How can a small protein cover a greasy patch while also satisfying the charges around it? That is the problem posed by this site on a viral histone-like protein from an uncultured bacterium. Nonpolar side chains from helices, a strand and a proline-bearing loop lie among acidic, basic and polar groups, which are costly to bury without a partner.

Target sequence: MKKNEIIKLISKRLDIQKNTVEDVLETFLDIARQELENGGEIPIPPLGRFKVQKYKERNSRNPKTGEAITVPAKNKVVFKQSKFLKESVAGLPPTTMTGIDLQAARKKISGQLSLLD

The starting design, a 68-residue minibinder: MSDKEKLGNAFIEALAELSEKGDVSIDTFLKVLEAFAESMRLLKSGMSVEEAIEYNREKTAKAIREDS

Here is the predicted structure of the unmutated complex.
């Protein structure tokens, strides 16, 4: 789904002018980028959060030659999904539930996620 | 820091509160998003940033209290 399509859907769903929705989205993205650049986290409930995962420089060896090498420090942005999102994507509640209970749980989760579309 | 960024920080605070709460309904998230969007509209219409932030915080606090 493209950014402009998301803006249109939010504008229609909430009855808010598209240029205001665009300002909201752009402001959020600017703040999120700045926070992640500073090593922080950005929560996006109910979906999860973005965070920076830091990996320290370490000494290792080339497995083919045995030569000592330095693996450089690196940072990655990662998304940590919420329990809610993980379970809805997997589509399976705990294995002790009946088939009818599983269908009801999946339908409820799908209905909640569709409100964001 | 611009007025839009100041207001945006209030929204980020609201998202952090929702995340700490856990088990937040999609309806509550949409209400918090609506509060940010409405306060942005008021800011763009000439409301002071301090008043827009207070409006956003009041609506956000209400939505979070009413989450079930």
């Amino acid at each position: 789904m493209k950014k402009n399509e998301i803006i249109k859907l939010i504008s229609k769903r909430l009855d808010i002018q598209k240029n205001t929705v665009e300002d909201v989205l752009e402001t959020f993205l600017d703040i999120a980028r700045q926070e992640l650049e500073n090593g922080g986290e950005i929560p996006i409930p109910p979906l999860g959060r973005f965070k920076v995962q830091k990996y320290k420089e370490r000494n290792s060896r080339n497995p083919k030659t045995g030569e000592a090498i330095t693996v450089p420090a690196k940072n990655k942005v990662v998304f940590k999904q919420s329990k809610f999102l993980k379970e809805s994507v997997a589509g399976l509640p705990p294995t002790t539930m009946t088939g009818i209970d599983l269908q009801a749980a999946r339908k409820k989760i799908s209905g909640q996620l569709s409100l964001l579309d | 820091m611009s007025d839009k960024e100041k207001l945006g920080n209030a929204f980020i605070e609201a998202l952090a509160e929702l995340s700490e709460k856990g088990d937040v309904s999609i309806d509550t998230f949409l209400k918090v998003l609506e509060a940010f969007a409405e306060s942005m509209r008021l800011l763009k219409s000439g409301m002071s940033v301090e008043e827009a932030i207070e409006y956003n915080r009041e609506k956000t606090a209400k939505a979070i209290r009413e989450d079930s």

Every structure and every effect on binding described here comes from computation, not experiment. Each candidate makes one or two swaps in the best design so far and is compared with it. At the outset, the modelled binder has no well-defined position on the target.

What does N9K do in the binder's first helix, where Asn9 has no assignable target partner?

Prediction: The candidate ranks worse. Its placement is as uncertain as before, so contacts cannot explain the drop.

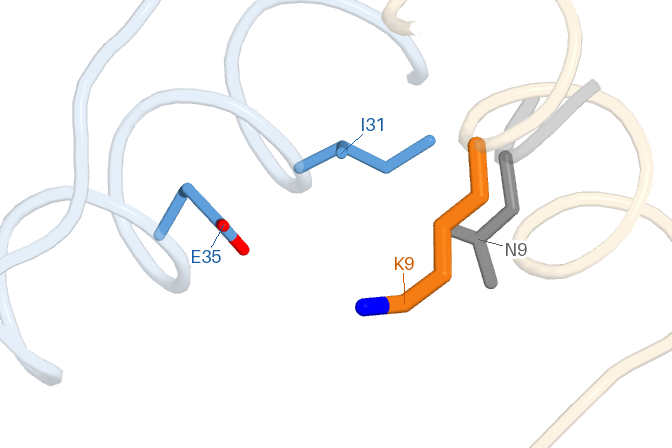
N9K is shown with the old side chain in gray, the new one in orange, and target Ile31 and Glu35 in blue. In every panel, a dashed line is a polar contact in that particular model; the discussion ignores those that don't recur across predictions.

What about F11K with L18Y, two first-helix positions whose contacts are also unknown at this point?

Prediction: Together the swaps are predicted to be deleterious. There is still no reliable complex to interpret, and neither swap can be singled out.

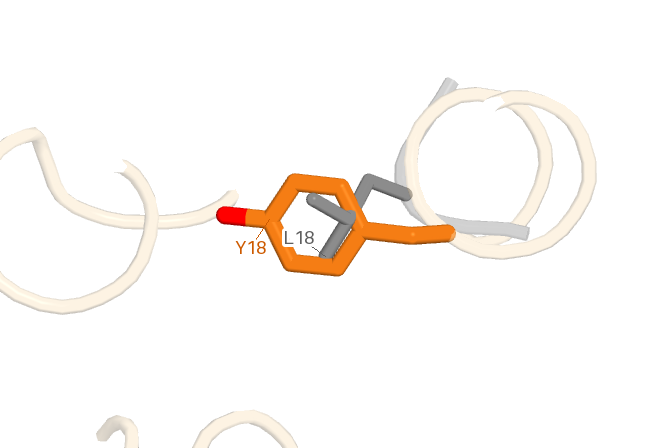
L18Y is shown with the old binder laid onto the new pose and no target residue near enough to draw.

What happens with I12V, which trims one carbon from Ile12, another first-helix residue without a defined partner?

Prediction: Predicted affinity is far higher, and this becomes the best design so far. The binder now takes a definite position, with its Val12 against target Phe28 and Ile31. Valine keeps the branched, nonpolar character of isoleucine, so its smaller size may be what lets the helix settle onto this patch.

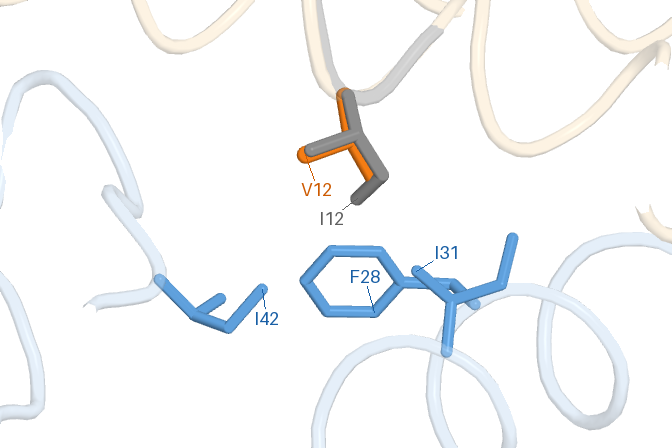
I12V is shown with target Phe28, Ile31 and Ile42.

With Val12 carried forward, how does S19L fare? Binder Ser19, late in the first helix, only grazes target Pro43 and Pro45.

Prediction: Predicted binding is much weaker, and the binder loses its defined placement. Leucine may be too bulky here, or poorly suited to a spot near the charged target Arg49.

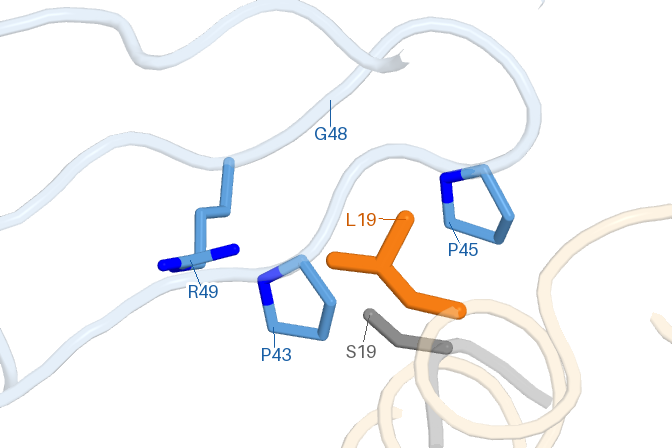
S19L is shown with target Pro43, Pro45, Gly48 and Arg49.

What follows from pairing K4V with L15R? In the first helix, binder Lys4 forms a salt bridge with target Asp23, and binder Leu15 rests against target Phe28 and Pro45.

Prediction: The pair is predicted to diminish binding greatly, leaving no dependable arrangement of the two chains. Losing an ion pair and forcing a charge into a nonpolar contact are both plausible causes.

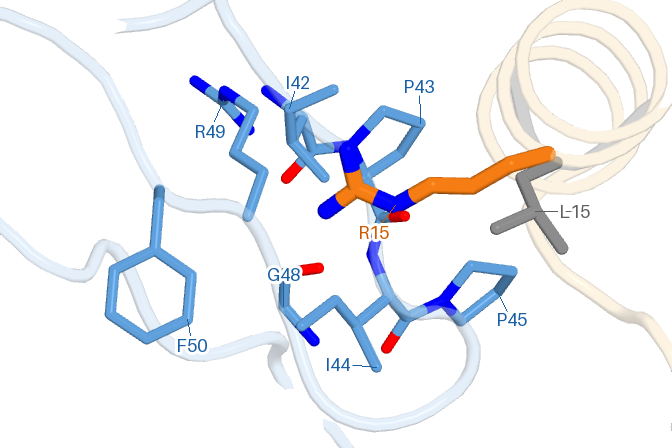
L15R is overlaid on the earlier pose, near target residues including Ile42, Ile44, Pro45 and Phe50.

How does K4Y do alone, putting an aromatic ring in place of the lysine that pairs with target Asp23?

Prediction: It ranks far worse, and the binder cannot be placed reliably. Tyrosine has no positive charge, which suggests that the salt bridge matters, although the ring's shape could also be at fault.

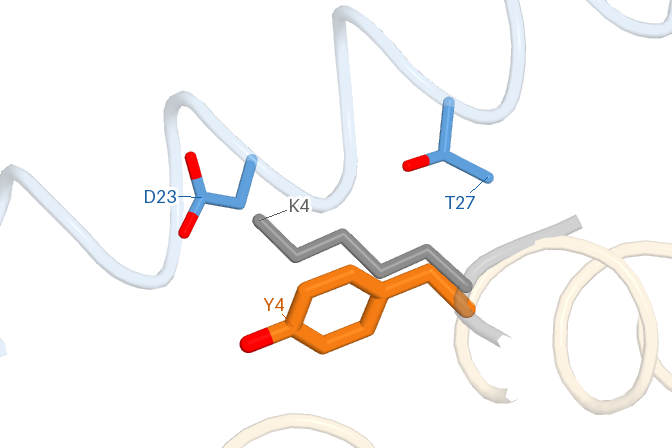
K4Y is shown with target Asp23 and Thr27.

What comes of S19D with V24G? Binder Ser19 brushes target Pro43 and Pro45, while Val24, in a binder loop, just reaches target Pro46.

Prediction: The pair is predicted to boost binding, and both swaps are kept. Binder Asp19 lies against target Pro43 and forms a salt bridge with target Arg49. Binder Gly24 stays marginal, and binder Phe29 loses its contact with target Pro45. The new charge pairing is the likeliest explanation, but a more flexible loop could contribute too.

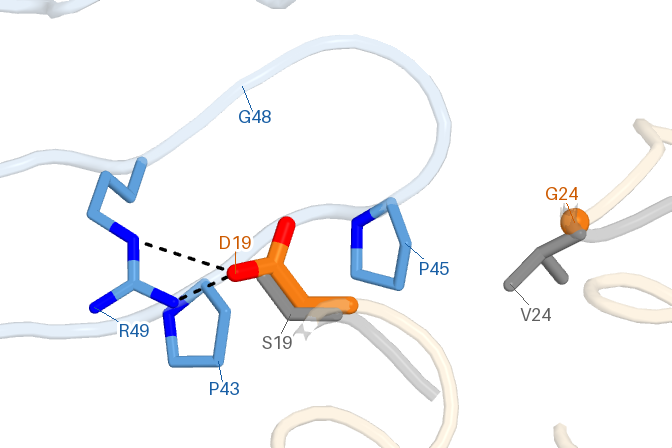
S19D and V24G are shown with target Pro43, Pro45, Gly48 and Arg49.

What is the effect of L18R with A37G? Binder Leu18 leans on target Pro45, and Ala37, in the binder's second helix, lightly meets target Ile16, Thr20 and Val24.

Prediction: Predicted affinity is far lower, with no clear binding geometry. Arginine may spoil the nonpolar contact with proline, and glycine may loosen the helix.

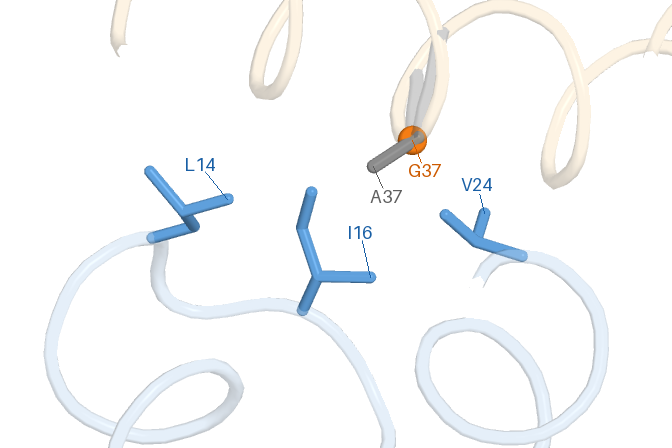
A37G is overlaid on the earlier pose, with target Leu14, Ile16 and Val24.

How does the design respond to K44T? Binder Lys44, in the second helix, lies along target Asp23, forms a salt bridge with it, and hydrogen-bonds to the backbone of target Asn19.

Prediction: The swap is predicted to be about neutral and is not adopted. Binder Thr44 keeps only a faint contact with target Asp23. The lysine's bonds may gain little over those it could make with water.

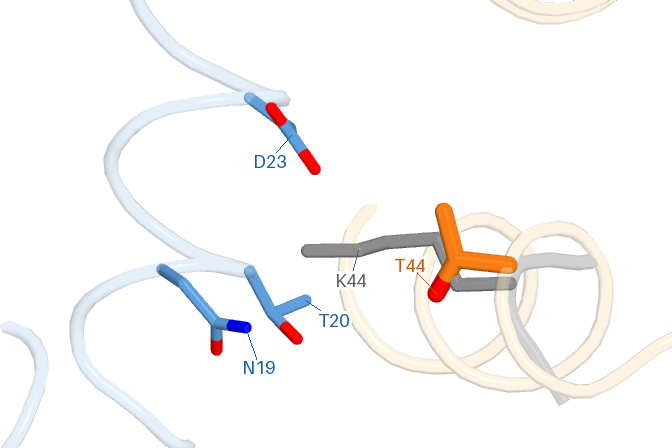
K44T is shown with target Asn19, Thr20 and Asp23.

What does V12T do, given that binder Val12 now nestles among target Phe28, Ile31 and Ile42?

Prediction: Predicted binding is weaker. Of those three partners, binder Thr12 retains only Phe28. Threonine has nearly valine's shape but trades a methyl for a hydroxyl, so this position appears to need nonpolar character as well as compact size.

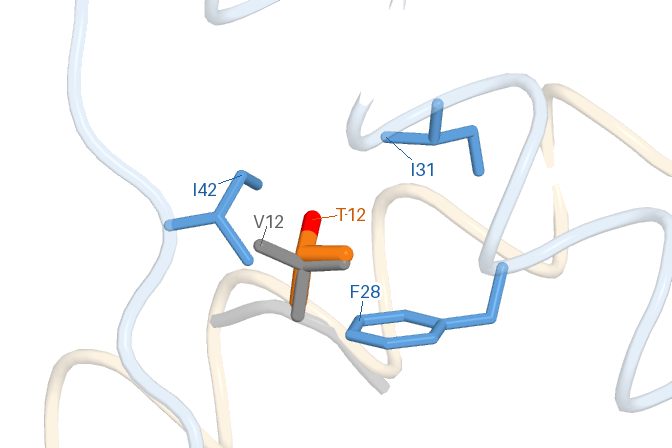
V12T is shown with target Phe28, Ile31 and Ile42.

What about A16K, where binder Ala16 in the first helix scarcely reaches target Pro43?

Prediction: The candidate ranks about the same, so the alanine stays. Binder Lys16 forms a salt bridge with target Glu35 and lies against target Pro43, while binder Phe29 regains target Pro45. The cost of immobilizing and partly dehydrating a lysine may cancel these gains.

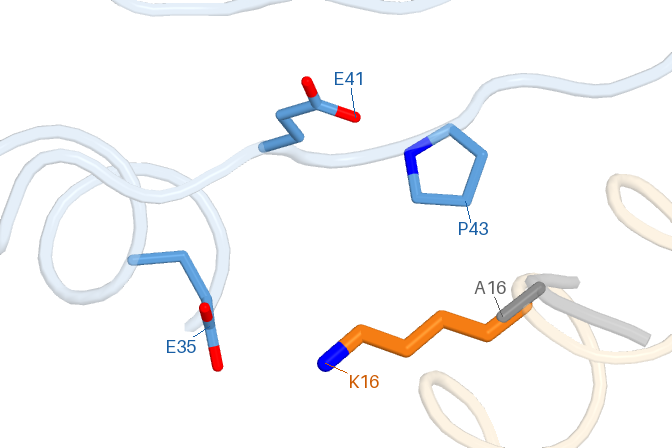
A16K is shown with target Glu35, Glu41 and Pro43.

How do K4T and G8E fare together? Binder Lys4 pairs with target Asp23, and binder Gly8, one turn along, skims target Thr27 and Ile31.

Prediction: They are predicted to be strongly deleterious, and the binder's position becomes uncertain. Threonine cannot supply the salt bridge, and glutamate may crowd a place where the helices approach closely. Either could account for the loss.

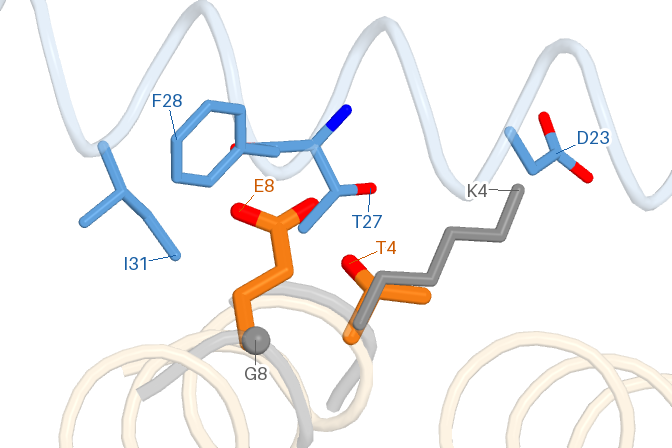
G8E and K4T are overlaid on the earlier pose, with target Asp23, Thr27, Phe28 and Ile31.

What if G8N is combined with E34I? Binder Gly8 lies just within reach of target Thr27 and Ile31, and binder Glu34, in the second helix, rests on target Leu14.

Prediction: This candidate ranks far worse and has no settled placement. Isoleucine looks chemically compatible with a leucine partner, so crowding at binder position 8 is again a suspect, though neither swap is tested alone.

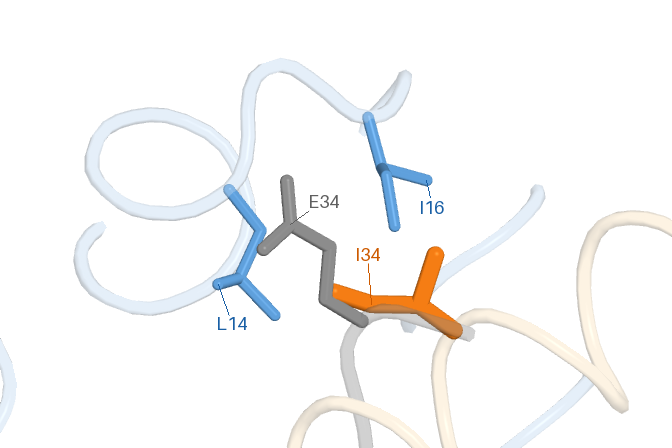
E34I is shown with target Leu14 and Ile16.

What results from K4Y with E5Y? Binder Lys4 bridges to target Asp23, while binder Glu5 hydrogen-bonds to target Gln34 and sits near the like charge of target Asp30.

Prediction: Predicted binding is much weaker. Binder Tyr4 touches target Asp23 without a charge pairing, and binder Tyr5 meets target Ile31 and keeps the bond to Gln34. Binder Lys44 loses its backbone bond to target Asn19 and its packing against Asp23. Whatever the second tyrosine offers, it does not appear to make up for K4Y.

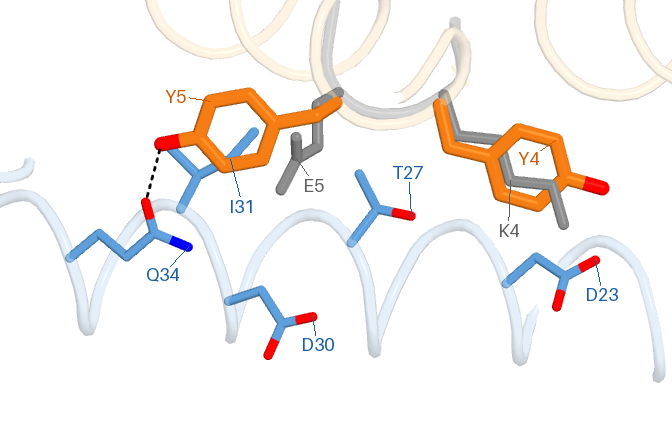
E5Y and K4Y are shown with target Asp23, Thr27, Asp30, Ile31 and Gln34.

What do V32L and R41E do in the second helix? Binder Val32 has no lasting target contact, and binder Arg41 only grazes target Thr20.

Prediction: The pair is predicted to be beneficial, and both swaps join the best design so far. Binder Glu41 fits against target Ile16 and Thr20, while binder Leu32 makes no steady contact. Binder Lys44 now hydrogen-bonds to target Thr20, giving up its bond to Asn19 and its packing against Asp23. Glutamate may fit this edge better than the longer arginine, or leucine may help from within the binder's fold.

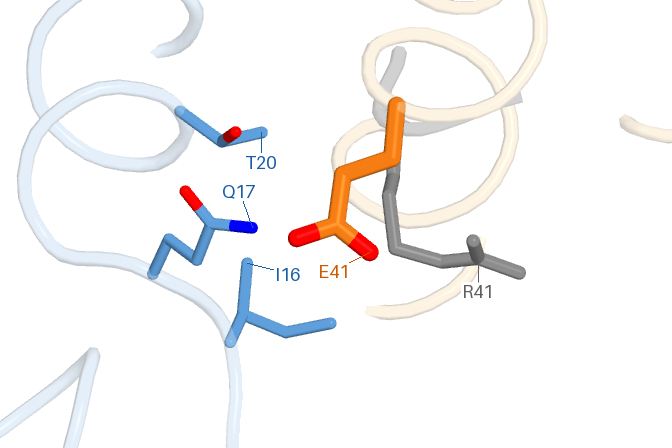
R41E is shown with target Ile16, Gln17 and Thr20.

How does F11L with L18V turn out? Binder Phe11 lies against target Phe28, and binder Leu18 against target Pro45.

Prediction: Predicted affinity is far lower, and the complex is no longer well defined. Both replacements are nonpolar but smaller, which suggests that reach and shape matter at one or both positions.

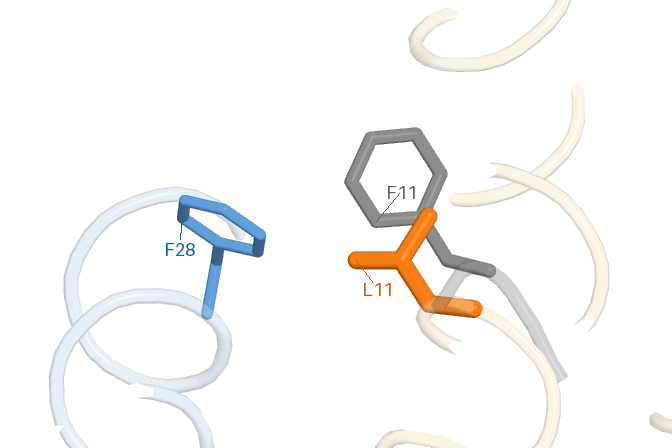
F11L is shown with target Phe28.

What happens with N9Y and A37M? Binder Asn9 brushes target Ile31, and binder Ala37 now sits against target Ile16.

Prediction: The swaps are predicted to diminish binding. Binder Tyr9 meets target Ile31 and hydrogen-bonds to Glu35, while binder Met37 reaches target Ile10, Ile16, Val21 and Val24. Binder Glu41 gains a bond to the backbone of target Gln17, and binder Lys44 switches its hydrogen bond from target Thr20 to Asn19. However, binder Leu33 loses target Leu14, so the added bulk may displace packing that already fits.

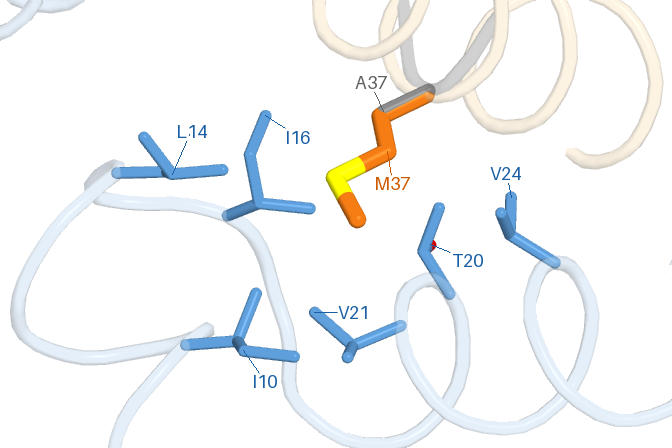
A37M is shown with the old binder laid onto the new pose, near target residues including Ile10, Ile16, Val21 and Val24.

What is the effect of D19P with F36L? Binder Asp19 touches target Pro43 and Pro45 and pairs with Arg49, while binder Phe36, in the second helix, covers target Val24 and Thr27.

Prediction: The candidate ranks far worse, with no trustworthy placement. Proline removes the salt bridge and may distort the helix, and leucine offers less surface than phenylalanine. Their effects cannot be separated.

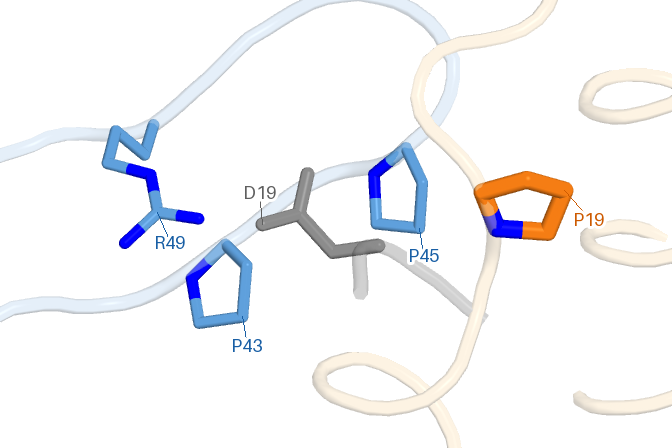
D19P is overlaid on the earlier pose, with target Pro43, Pro45 and Arg49.

Which design is best overall? It carries I12V, S19D, V24G, V32L and R41E, has a confidently modelled interface, and is predicted to bind far more strongly than the starting design.

Its sequence: MSDKEKLGNAFVEALAELDEKGDGSIDTFLKLLEAFAESMELLKSGMSVEEAIEYNREKTAKAIREDS

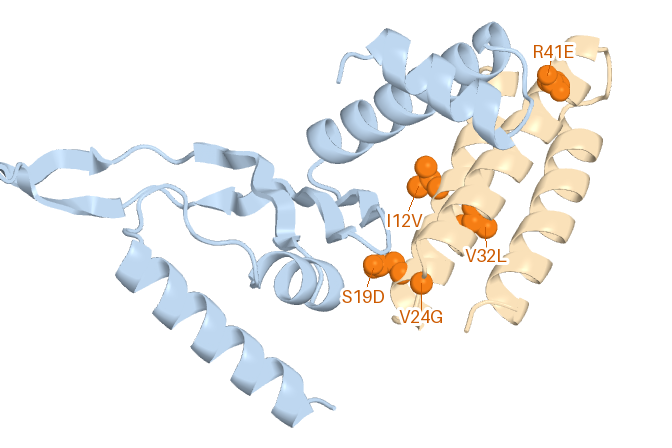
The whole final complex is shown with the target in pale blue, the binder in pale orange, and side chains that differ from the start as orange spheres.

What does this target want from a binder? The predictions favor two helices presenting a closely fitted nonpolar face. On the first, binder Phe11, Val12 and Leu15 gather around target Phe28, while binder Leu15 and Leu18 cover target Pro45. Position 12 gives the clearest lesson, with valine preferred over both the larger isoleucine and the polar threonine. On the second helix, binder Ile26, Leu33, Phe36, Ala37 and Met40 meet a target surface that includes Pro46, Leu14, Ile16 and Val24, though none is tested alone.

Around that face, the predictions favor lysine at binder position 4, opposite target Asp23. On the evidence of paired swaps, they also favor aspartate at 19, opposite target Arg49, and glutamate at 41, beside target Ile16 and Thr20. Salt bridges from binder positions 16 and 44 appear optional.

The predictions argue against tyrosine at binder position 4 and leucine at 19. More tentatively, since these swaps come in pairs, they argue against charges at 11, 15 or 18, smaller side chains at 11, 18 or 36, larger ones at 8, proline at 19, and glycine or methionine at 37. A snug fit with well-placed charges is favored over simply adding contacts.